# Mutational analysis of a minibinder against a DUF2203 family protein

The binder covered a largely helical surface of a DUF2203 family protein from Acidobacteriota. This surface comprised hydrophobic patches, a helical stretch rich in arginine and the exposed edge of a strand.

Target sequence: MSRRFTLAEAGRLLPHVGRLIREAVRLKAEMAEAEALLQGVSHQITLSGGMVVDRSRALEARSQRDSSARGLKSALEKIEQTGCVVKDLDVGLVDFPTLFRGSEVYLCWKLDEPAIRFWHGVDEGFAGRKPIDQEFLDNHRGEPAK

Starting binder, 69 residues: MKKSPIEKLKEKIDKIEEKREKLIKLLKEKGEDPLMVSFKDPIPDNLELEVTPDPDDPNKFHARAVPKQ

In silico complex, binder last:
């Protein structure tokens, strides 16, 4: 079972999670750039006449793809180890599981937001997120991982 | 079933790692050029890779996909 956070616990992790998310976003972009280059070479090789390949450039692209993929895997694993859930890496959307009135809901945070100020139900997502108000604060709790 | 964007990304990472491991194994067992192996997988099964050294630049080669004999 996943860890469930209080708002205070999630807030304390936010600088760490934010750094990991930003790193993951960058590594995904680097991996995609390198992959597109290699796929472009493979595509051109299949066209009539083929292409002249620069060995050093192709090796650098492969190294970047492989290294970025390993780094991205590591960053995602570190985020999972905190107990939060990455929902959308392209915009840096992260959910922290919590309990509200005995039911699991999510504290919702997106990269570059100054604090965790919203929550939503399991099926509501970002578009359905609601402001954290006093009723929420009075009735939410965390729970360690089982 | 429907997979989340994160699950799809993890699968892509796993495929990249599998390709890297296959590449290392082929290099150890057969002495194949690791770069050539990288371009073989996307090429359709009815084609094979033809590689010719560039006569003027050892850092370059010409590659094209040709029908299998």
């Amino acid at each position: 079972m996943s860890r469930r956070f209080t708002l205070a616990e999630a807030g304390r992790l936010l600088p760490h999670v934010g750094r990991l998310i930003r790193e993951a976003v960058r590594l995904k972009a680097e991996m995609a750039e390198a992959e597109a280059l290699l796929q472009g070479v493979s595509h051109q090789i299949t066209l009539s006449g083929g292409m002249v390949v620069d060995r050093s450039r192709a090796l650098e692209a492969r190294s970047q793809r492989d290294s970025s993929a390993r780094g991205l895997k590591s960053a995602l694993e570190k985020i999972e180890q905190t107990g939060c859930v990455v929902k959308d890496l392209d915009v840096g959307l992260v959910d922290f599981p919590t309990l509200f009135r005995g039911s699991e809901v999510y504290l919702c945070w997106k990269l570059d937001e100054p604090a965790i100020r919203f929550w939503h139900g399991v099926d509501e997502g970002f578009a359905g997120r609601k402001p954290i108000d006093q009723e929420f604060l009075d009735n939410h709790r965390g729970e360690p991982a089982k | 079933m429907k997979k989340s964007p994160i699950e799809k990304l993890k699968e892509k990472i796993d495929k990249i790692e599998e390709k890297r491991e296959k590449l290392i194994k082929l290099l150890k067992e057969k002495g194949e050029d690791p770069l050539m192996v990288s371009f073989k997988d996307p090429i359709p099964d009815n084609l094979e890779l033809e590689v010719t050294p560039d006569p003027d630049d050892p850092n370059k080669f010409h590659a094209r996909a040709v029908p299998k004999q």

All structures, and every gain, loss or unchanged result described here, were estimated by computation and not measured.

At the start, the binder's first helix lay against target M31, A69, L72 and K73. The loop after it crossed target R55, L59 and R62 and reached L38 and V41. The binder's first strand touched target I45, and its second paired with the target backbone at M51 and V53. Each variant was made by mutating the best binder so far, called the reference, and its mutations were carried forward only if it outperformed that reference.

(1) S38→D, in the binder's loop, outperformed the starting design in silico. The serine had hydrogen-bonded to target R62. The aspartate formed salt bridges with target R62 and R65, rested against L38 and made a backbone hydrogen bond with S42. A negative charge beside these arginines probably accounted for the gain, and the variant became the reference.

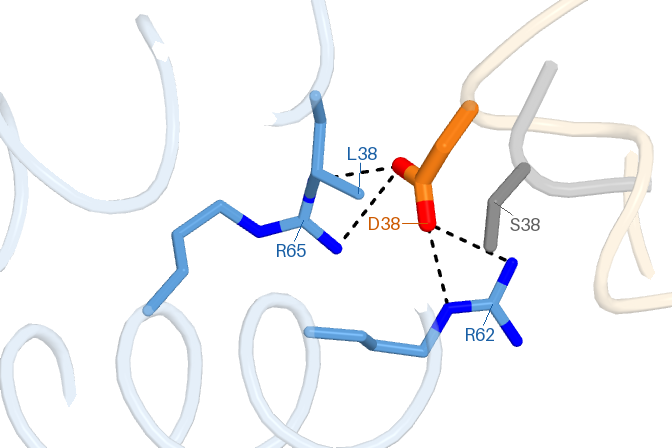
Binder mutation S38→D with target L38, R62 and R65, showing the old side chain in gray, the new one in orange and target residues in blue. Dashes in these pictures mark polar contacts in a single prediction; the text counts only contacts that most of the models share.

(2) K19→L, in the first helix, underperformed in silico. Neither side chain made lasting contact with the target, although neighboring binder R20 lost its salt bridge to target E35 and its contact with R65. Any effect was probably indirect.

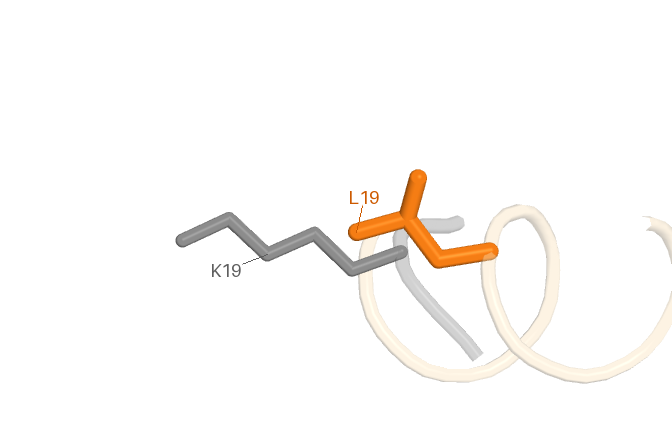
Binder mutation K19→L, with no target residue near enough to draw.

(3) The variant D33→L + L35→F + R64→F underperformed the reference in silico. In the loop, leucine at position 33 gave up the salt bridge to target R55, while F35 merely kept the partners of the leucine it replaced. In the second strand, position 64 shifted from target G49 to G50. The lost charge pair was a plausible cause, but was not tested alone.

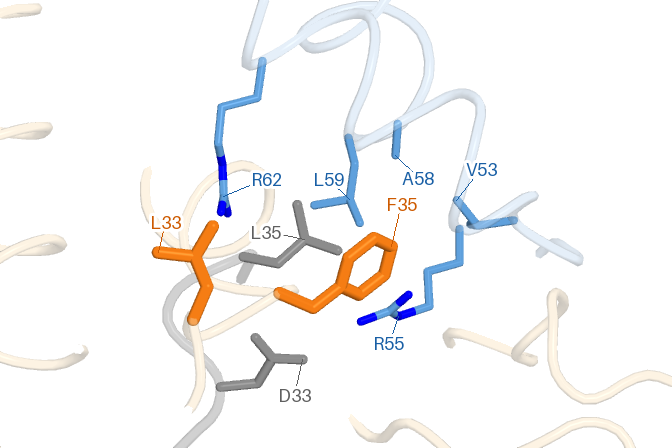
Binder mutations L35→F and D33→L with target V53, R55, A58, L59 and R62.

(4) With R20→L in the first helix, the binder underperformed in silico. The arginine had paired with target E35, despite lying near the like-charged R65, whereas the leucine only grazed target D66. Binder P34 and L35 also lost their backbone hydrogen bonds with target R62. This highly charged neighborhood may have been a poor setting for a purely hydrophobic side chain.

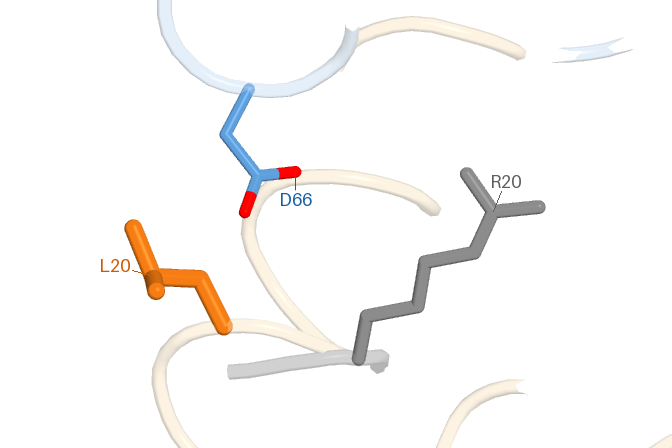
Binder mutation R20→L beside target D66, with the old binder superimposed on the new pose.

(5) E17→F + L35→I + L49→F outperformed the reference in silico and replaced it. In the first helix, F17 exchanged a salt bridge to target K73 for contact with D66, A69 and R70, where an aromatic ring could cover the alanine and the nonpolar parts of its charged neighbors. In the loop, I35 kept target L59 but left R55 and A58, and in the first strand F49 stayed on target I45. Binder K12 gained a salt bridge to target E35 as binder R20 lost its own. No single mutation could be credited.

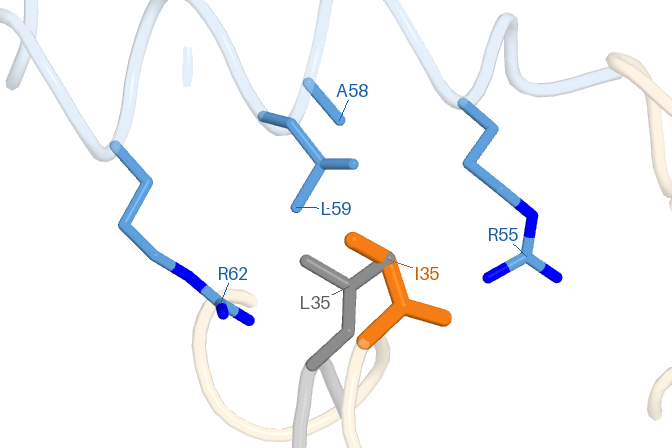
Binder mutation L35→I with target R55, A58, L59 and R62.

(6) In silico, I35→L + F61→Y + R64→A underperformed. The restored loop leucine regained contact with target R55. In the second strand, Y61 kept its backbone pairing with target V53 but no longer packed against that residue, and A64 only skimmed the surface around target G49. Binder F39 also lost its packing against target S42 and I45. The tyrosine hydroxyl may have suited the nonpolar site poorly, though its effect was not isolated.

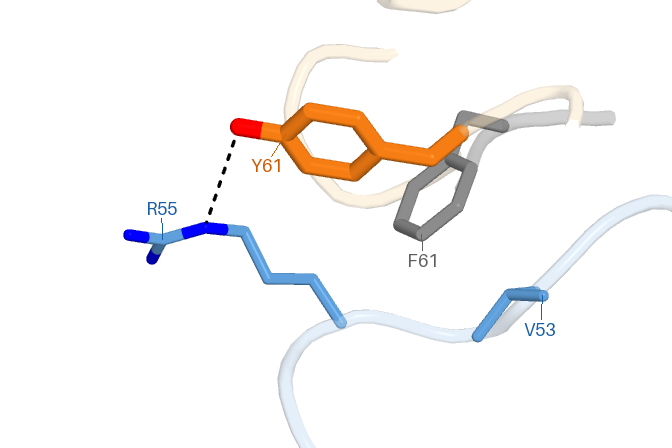
Binder mutation F61→Y with target V53 and R55.

(7) F39→G + N59→D + A63→L underperformed by a wide margin in silico. The loop's F39 had nestled among target L38, V41, S42, I45 and V53, and glycine left this mostly hydrophobic patch nearly bare. Just before the second strand, D59 retained backbone pairing with target R55 but lost the hydrogen bonds to D54 and S56. Within the strand, L63 met target V41 and V53 in place of I45. Removing the ring and placing a negative charge near target D54 were both plausible costs.

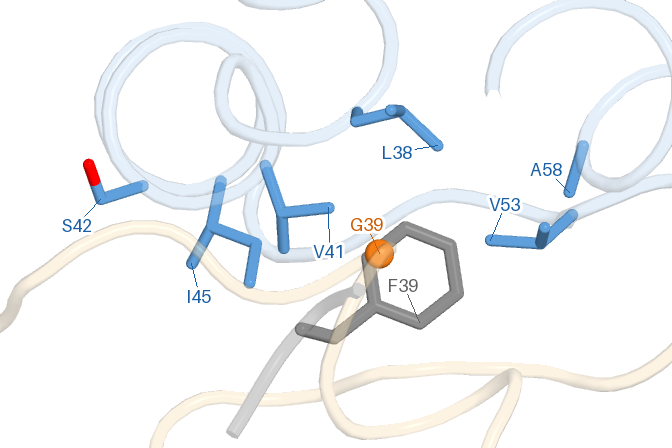
Binder mutation F39→G with target L38, V41, S42, I45, V53 and A58.

(8) The combination P58→I + H62→F + A63→G underperformed in silico. Loop position 58 remained at the fringe of target R55. In the second strand, F62 added target V52 to its contacts, while G63 kept its backbone pairing with target M51 but lost contact with I45. Glycine removes the methyl group and tends to destabilize strands, which may have outweighed the added contact.

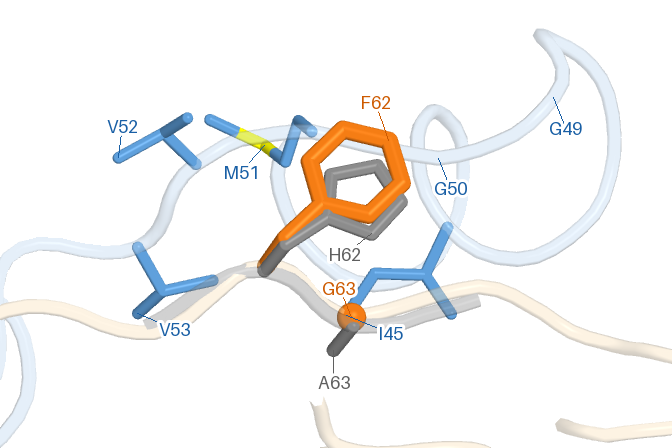
Binder mutations H62→F and A63→G with target I45 and G49 through V53.

(9) A binder carrying I13→L + N59→H + K60→W strongly underperformed in silico. In the first helix, L13 kept the same partners, but binder I6 and L9 lost target L76, and binder K10 lost target K73. At the entry to the second strand, H59 still hydrogen-bonded to target D54 but not to S56, and W60 spread from target V52 onto V53 and D54. A less well seated helix or the missing bonds to S56 could have explained the decline.

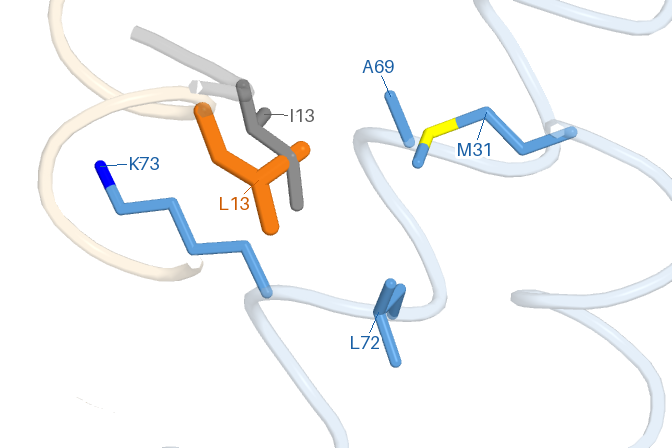
Binder mutation I13→L with target M31, A69, L72 and K73.

(10) R20→H + P34→H + P42→H outperformed the reference in silico. In the first helix, R20 had paired with target D66 but sat close to the positive charges of R62, R65 and R70. The shorter, largely neutral histidine only brushed target R65, probably easing repulsion. In the loop, H34 added a hydrogen bond to target R62, and H42 settled against target Q39, where the proline had scarcely reached S42. Binder I24 also gained contact with target R62. The three mutations, whose contributions were not separated, passed into the new reference.

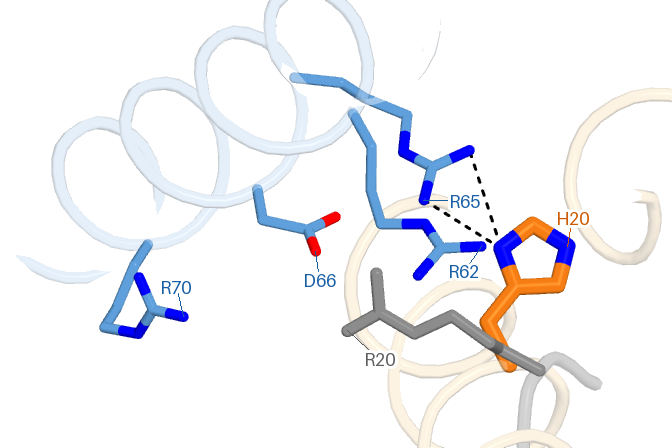
Binder mutation R20→H with target R62, R65, D66 and R70.

(11) In silico, I16→A + F39→L + A65→P underperformed severely. Alanine at helix position 16 no longer reached target R65. In the loop, L39 lost target L38 and V41 and made only marginal contact with S42, while adjacent binder D38 lost its salt bridge to target R62. In the second strand, P65 added target I45 and G49 to its contact with T46. The thinner helix and loop contacts suggested a cost from smaller side chains, although the proline could also have contributed.

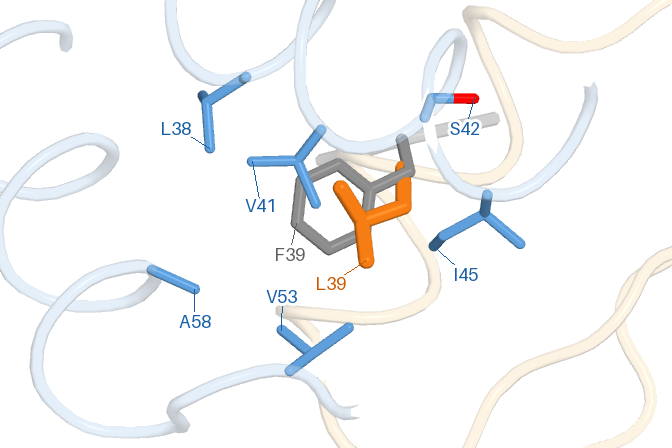
Binder mutation F39→L with target L38, V41, S42, I45, V53 and A58.

(12) On its own, A65→P underperformed in silico. The proline again touched target I45, T46 and G49, where alanine had touched only T46, so the contacts did not explain the result. Proline lacks a backbone amide hydrogen and may have strained the strand. The decline was smaller than in variant 11, implying that I16→A, F39→L or both had added to that loss.

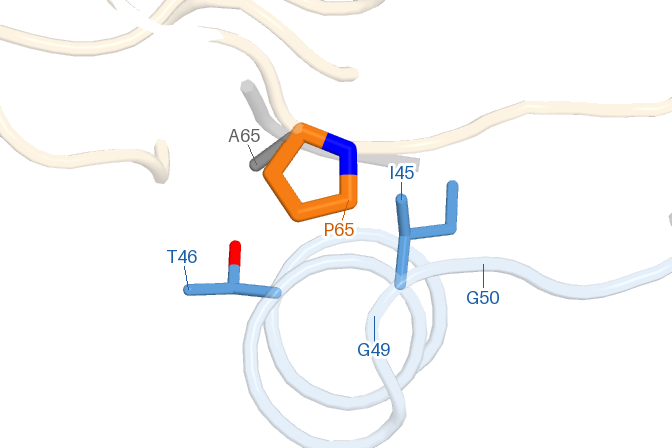
Binder mutation A65→P with target I45, T46, G49 and G50.

(13) The variant I16→A + I24→E + F39→L underperformed the reference in silico. In the first helix, A16 lost target R65 and E24 lost target R62, forming no salt bridge despite its complementary charge. In the loop, L39 kept target V41 and the backbone hydrogen bond with S42, but no longer covered L38. Binder I13 also lost target M31, A69 and K73. A new hydrogen bond from binder H42 to target E35 apparently did not offset the reduced packing.

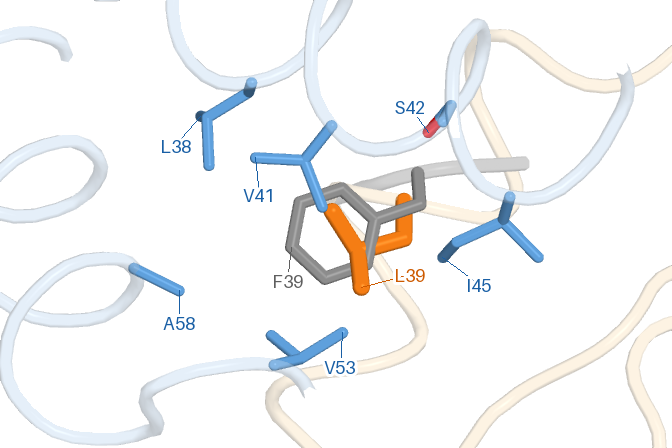
Binder mutation F39→L among target L38, V41, S42, I45, V53 and A58.

(14) H20→S + N59→E + A63→L markedly underperformed in silico. Helix position 20 remained peripheral, and L63 in the second strand added target V53 while keeping I45. Binder E59, like the earlier aspartate, preserved backbone pairing with target R55 but lost the hydrogen bonds to D54 and S56. This again suggested a role for the asparagine, although both acidic substitutions had been accompanied by A63→L, whose bulk may also have mattered.

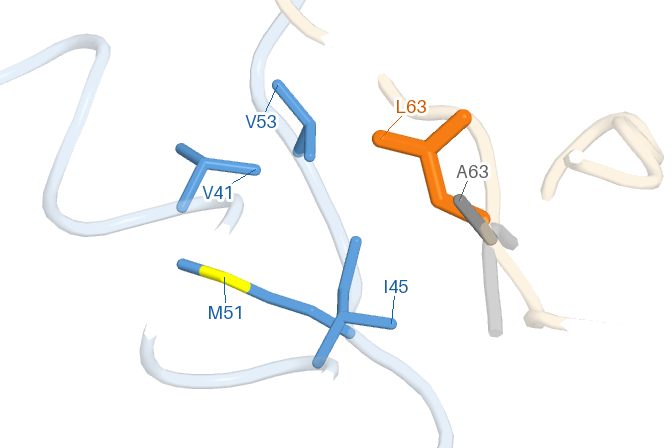
Binder mutation A63→L with target V41, I45, M51 and V53.

(15) With L9→V + I13→W + H62→V, the binder greatly underperformed in silico. In the first helix, V9 retained target L72 and L76, but W13 left target L72 and K73 for E35 and R65, keeping M31 and A69. In the second strand, V62 had little of the histidine's contact with target V52. Binder I24 also lost target R62. Tryptophan may have been too large for the isoleucine's site, though the other mutations could not be excluded.

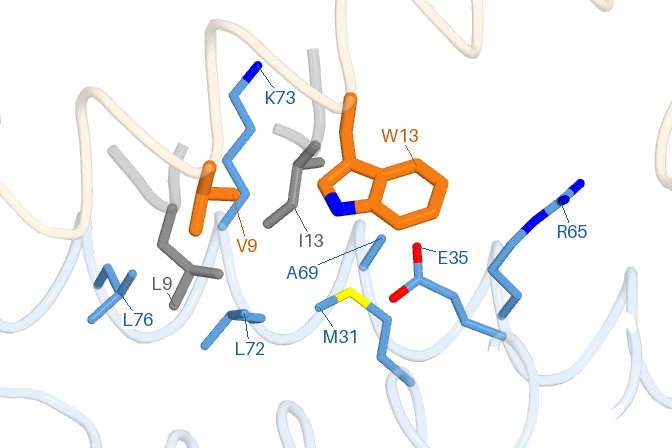
Binder mutations I13→W and L9→V with target M31, E35, R65, A69, L72, K73 and L76.

(16) K10→R + F39→L + K60→R underperformed by a large margin in silico. In the first helix, R10 stayed on target L76 but lost the salt bridge to E80, a residue that binder I6 also ceased to touch. The loop's L39 kept target L38 and V41 but no longer packed against S42, and R60 in the second strand stayed on target V52. These modest changes did not fully explain so large a decline.

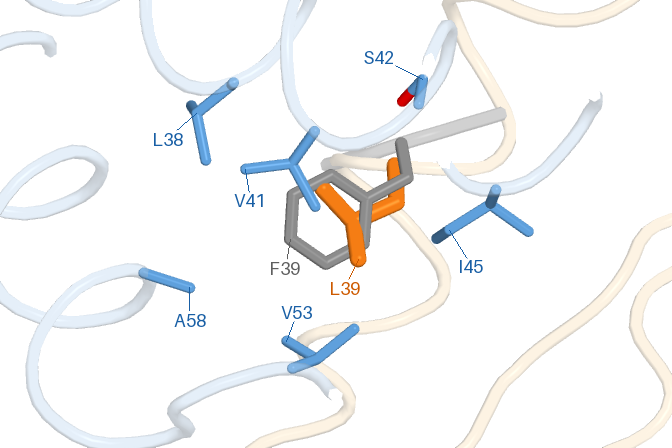
Binder mutation F39→L beside target L38, V41, S42, I45, V53 and A58.

(17) In silico, I6→V + I35→L + A65→L underperformed the reference. The shorter V6 in the first helix kept target L76 and V86 but lost E80. Loop position 35 and strand position 65 kept their partners, while packing was lost between binder F39 and target S42 and between binder A63 and target I45. Several small losses of fit may have accumulated.

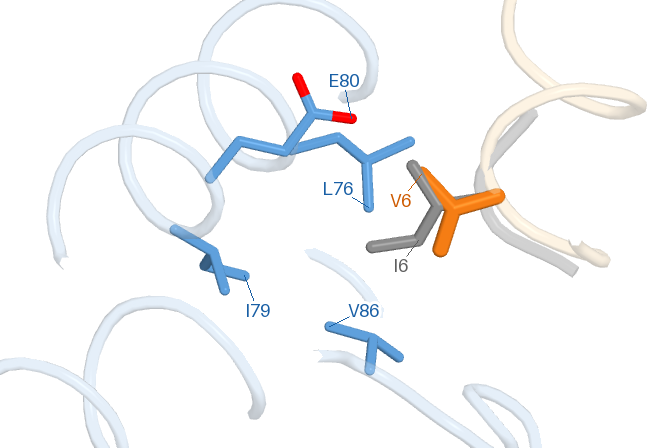
Binder mutation I6→V with target L76, I79, E80 and V86.

(18) K12→Q, in the first helix, performed about as well as the reference in silico and was not carried forward. The lysine had lain against target M31 and formed a salt bridge with E35, whereas the glutamine made no persistent contact. Binder I13 also lost target M31. These interactions therefore appeared dispensable in this setting.

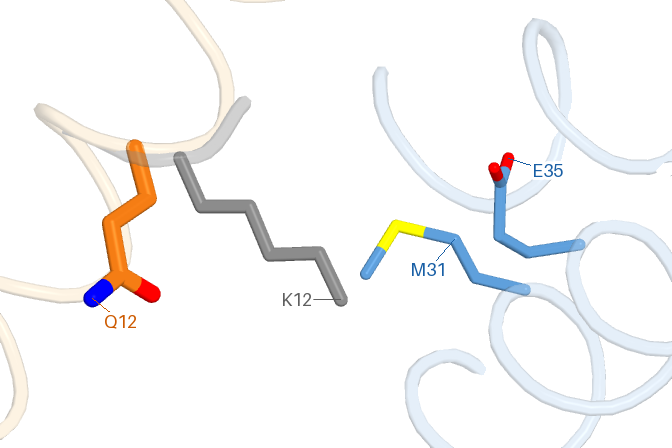
Binder mutation K12→Q with target M31 and E35.

The best design overall was variant 10, which far outperformed the starting binder in silico and had a confidently predicted interface. It carried E17→F + R20→H + P34→H + L35→I + S38→D + P42→H + L49→F.

Final binder: MKKSPIEKLKEKIDKIFEKHEKLIKLLKEKGEDHIMVDFKDHIPDNLEFEVTPDPDDPNKFHARAVPKQ

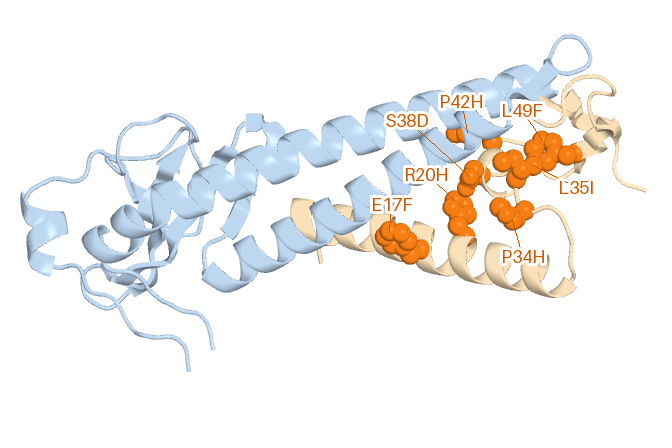
The final complex, with the target in pale blue, the binder in pale orange and side chains that differ from the start as orange spheres.

Against this target, the predictions favored a binder that met the arginine-rich stretch with acidic or neutral side chains. The clearest case was binder D38, paired with target R62 and R65, the only gain traced to a single mutation. Binder D33 paired with target R55, H34 hydrogen-bonded to target R62, and histidine at position 20 avoided placing another full positive charge nearby.

The predictions also favored closely fitted hydrophobic side chains, although that evidence came from combined mutations. In the binder's first helix, these were aliphatic I6, L9, I13, I16 and I24 and aromatic F17, with K10 supplying a salt bridge to target E80. In the loop, they were I35 against target L59 and F39 over target L38 and V41, and every variant that shrank F39 underperformed. Along the target's strand edge, the favored arrangement was backbone pairing supported by a neutral amide at binder position 59, phenylalanine at 61 and alanine at 63 and 65.

Single mutations argued against leucine at binder positions 19 and 20 and proline at 65. With less certainty, the predictions disfavored replacing binder N59 or F39, enlarging I13 to tryptophan, and making A63 either larger or smaller.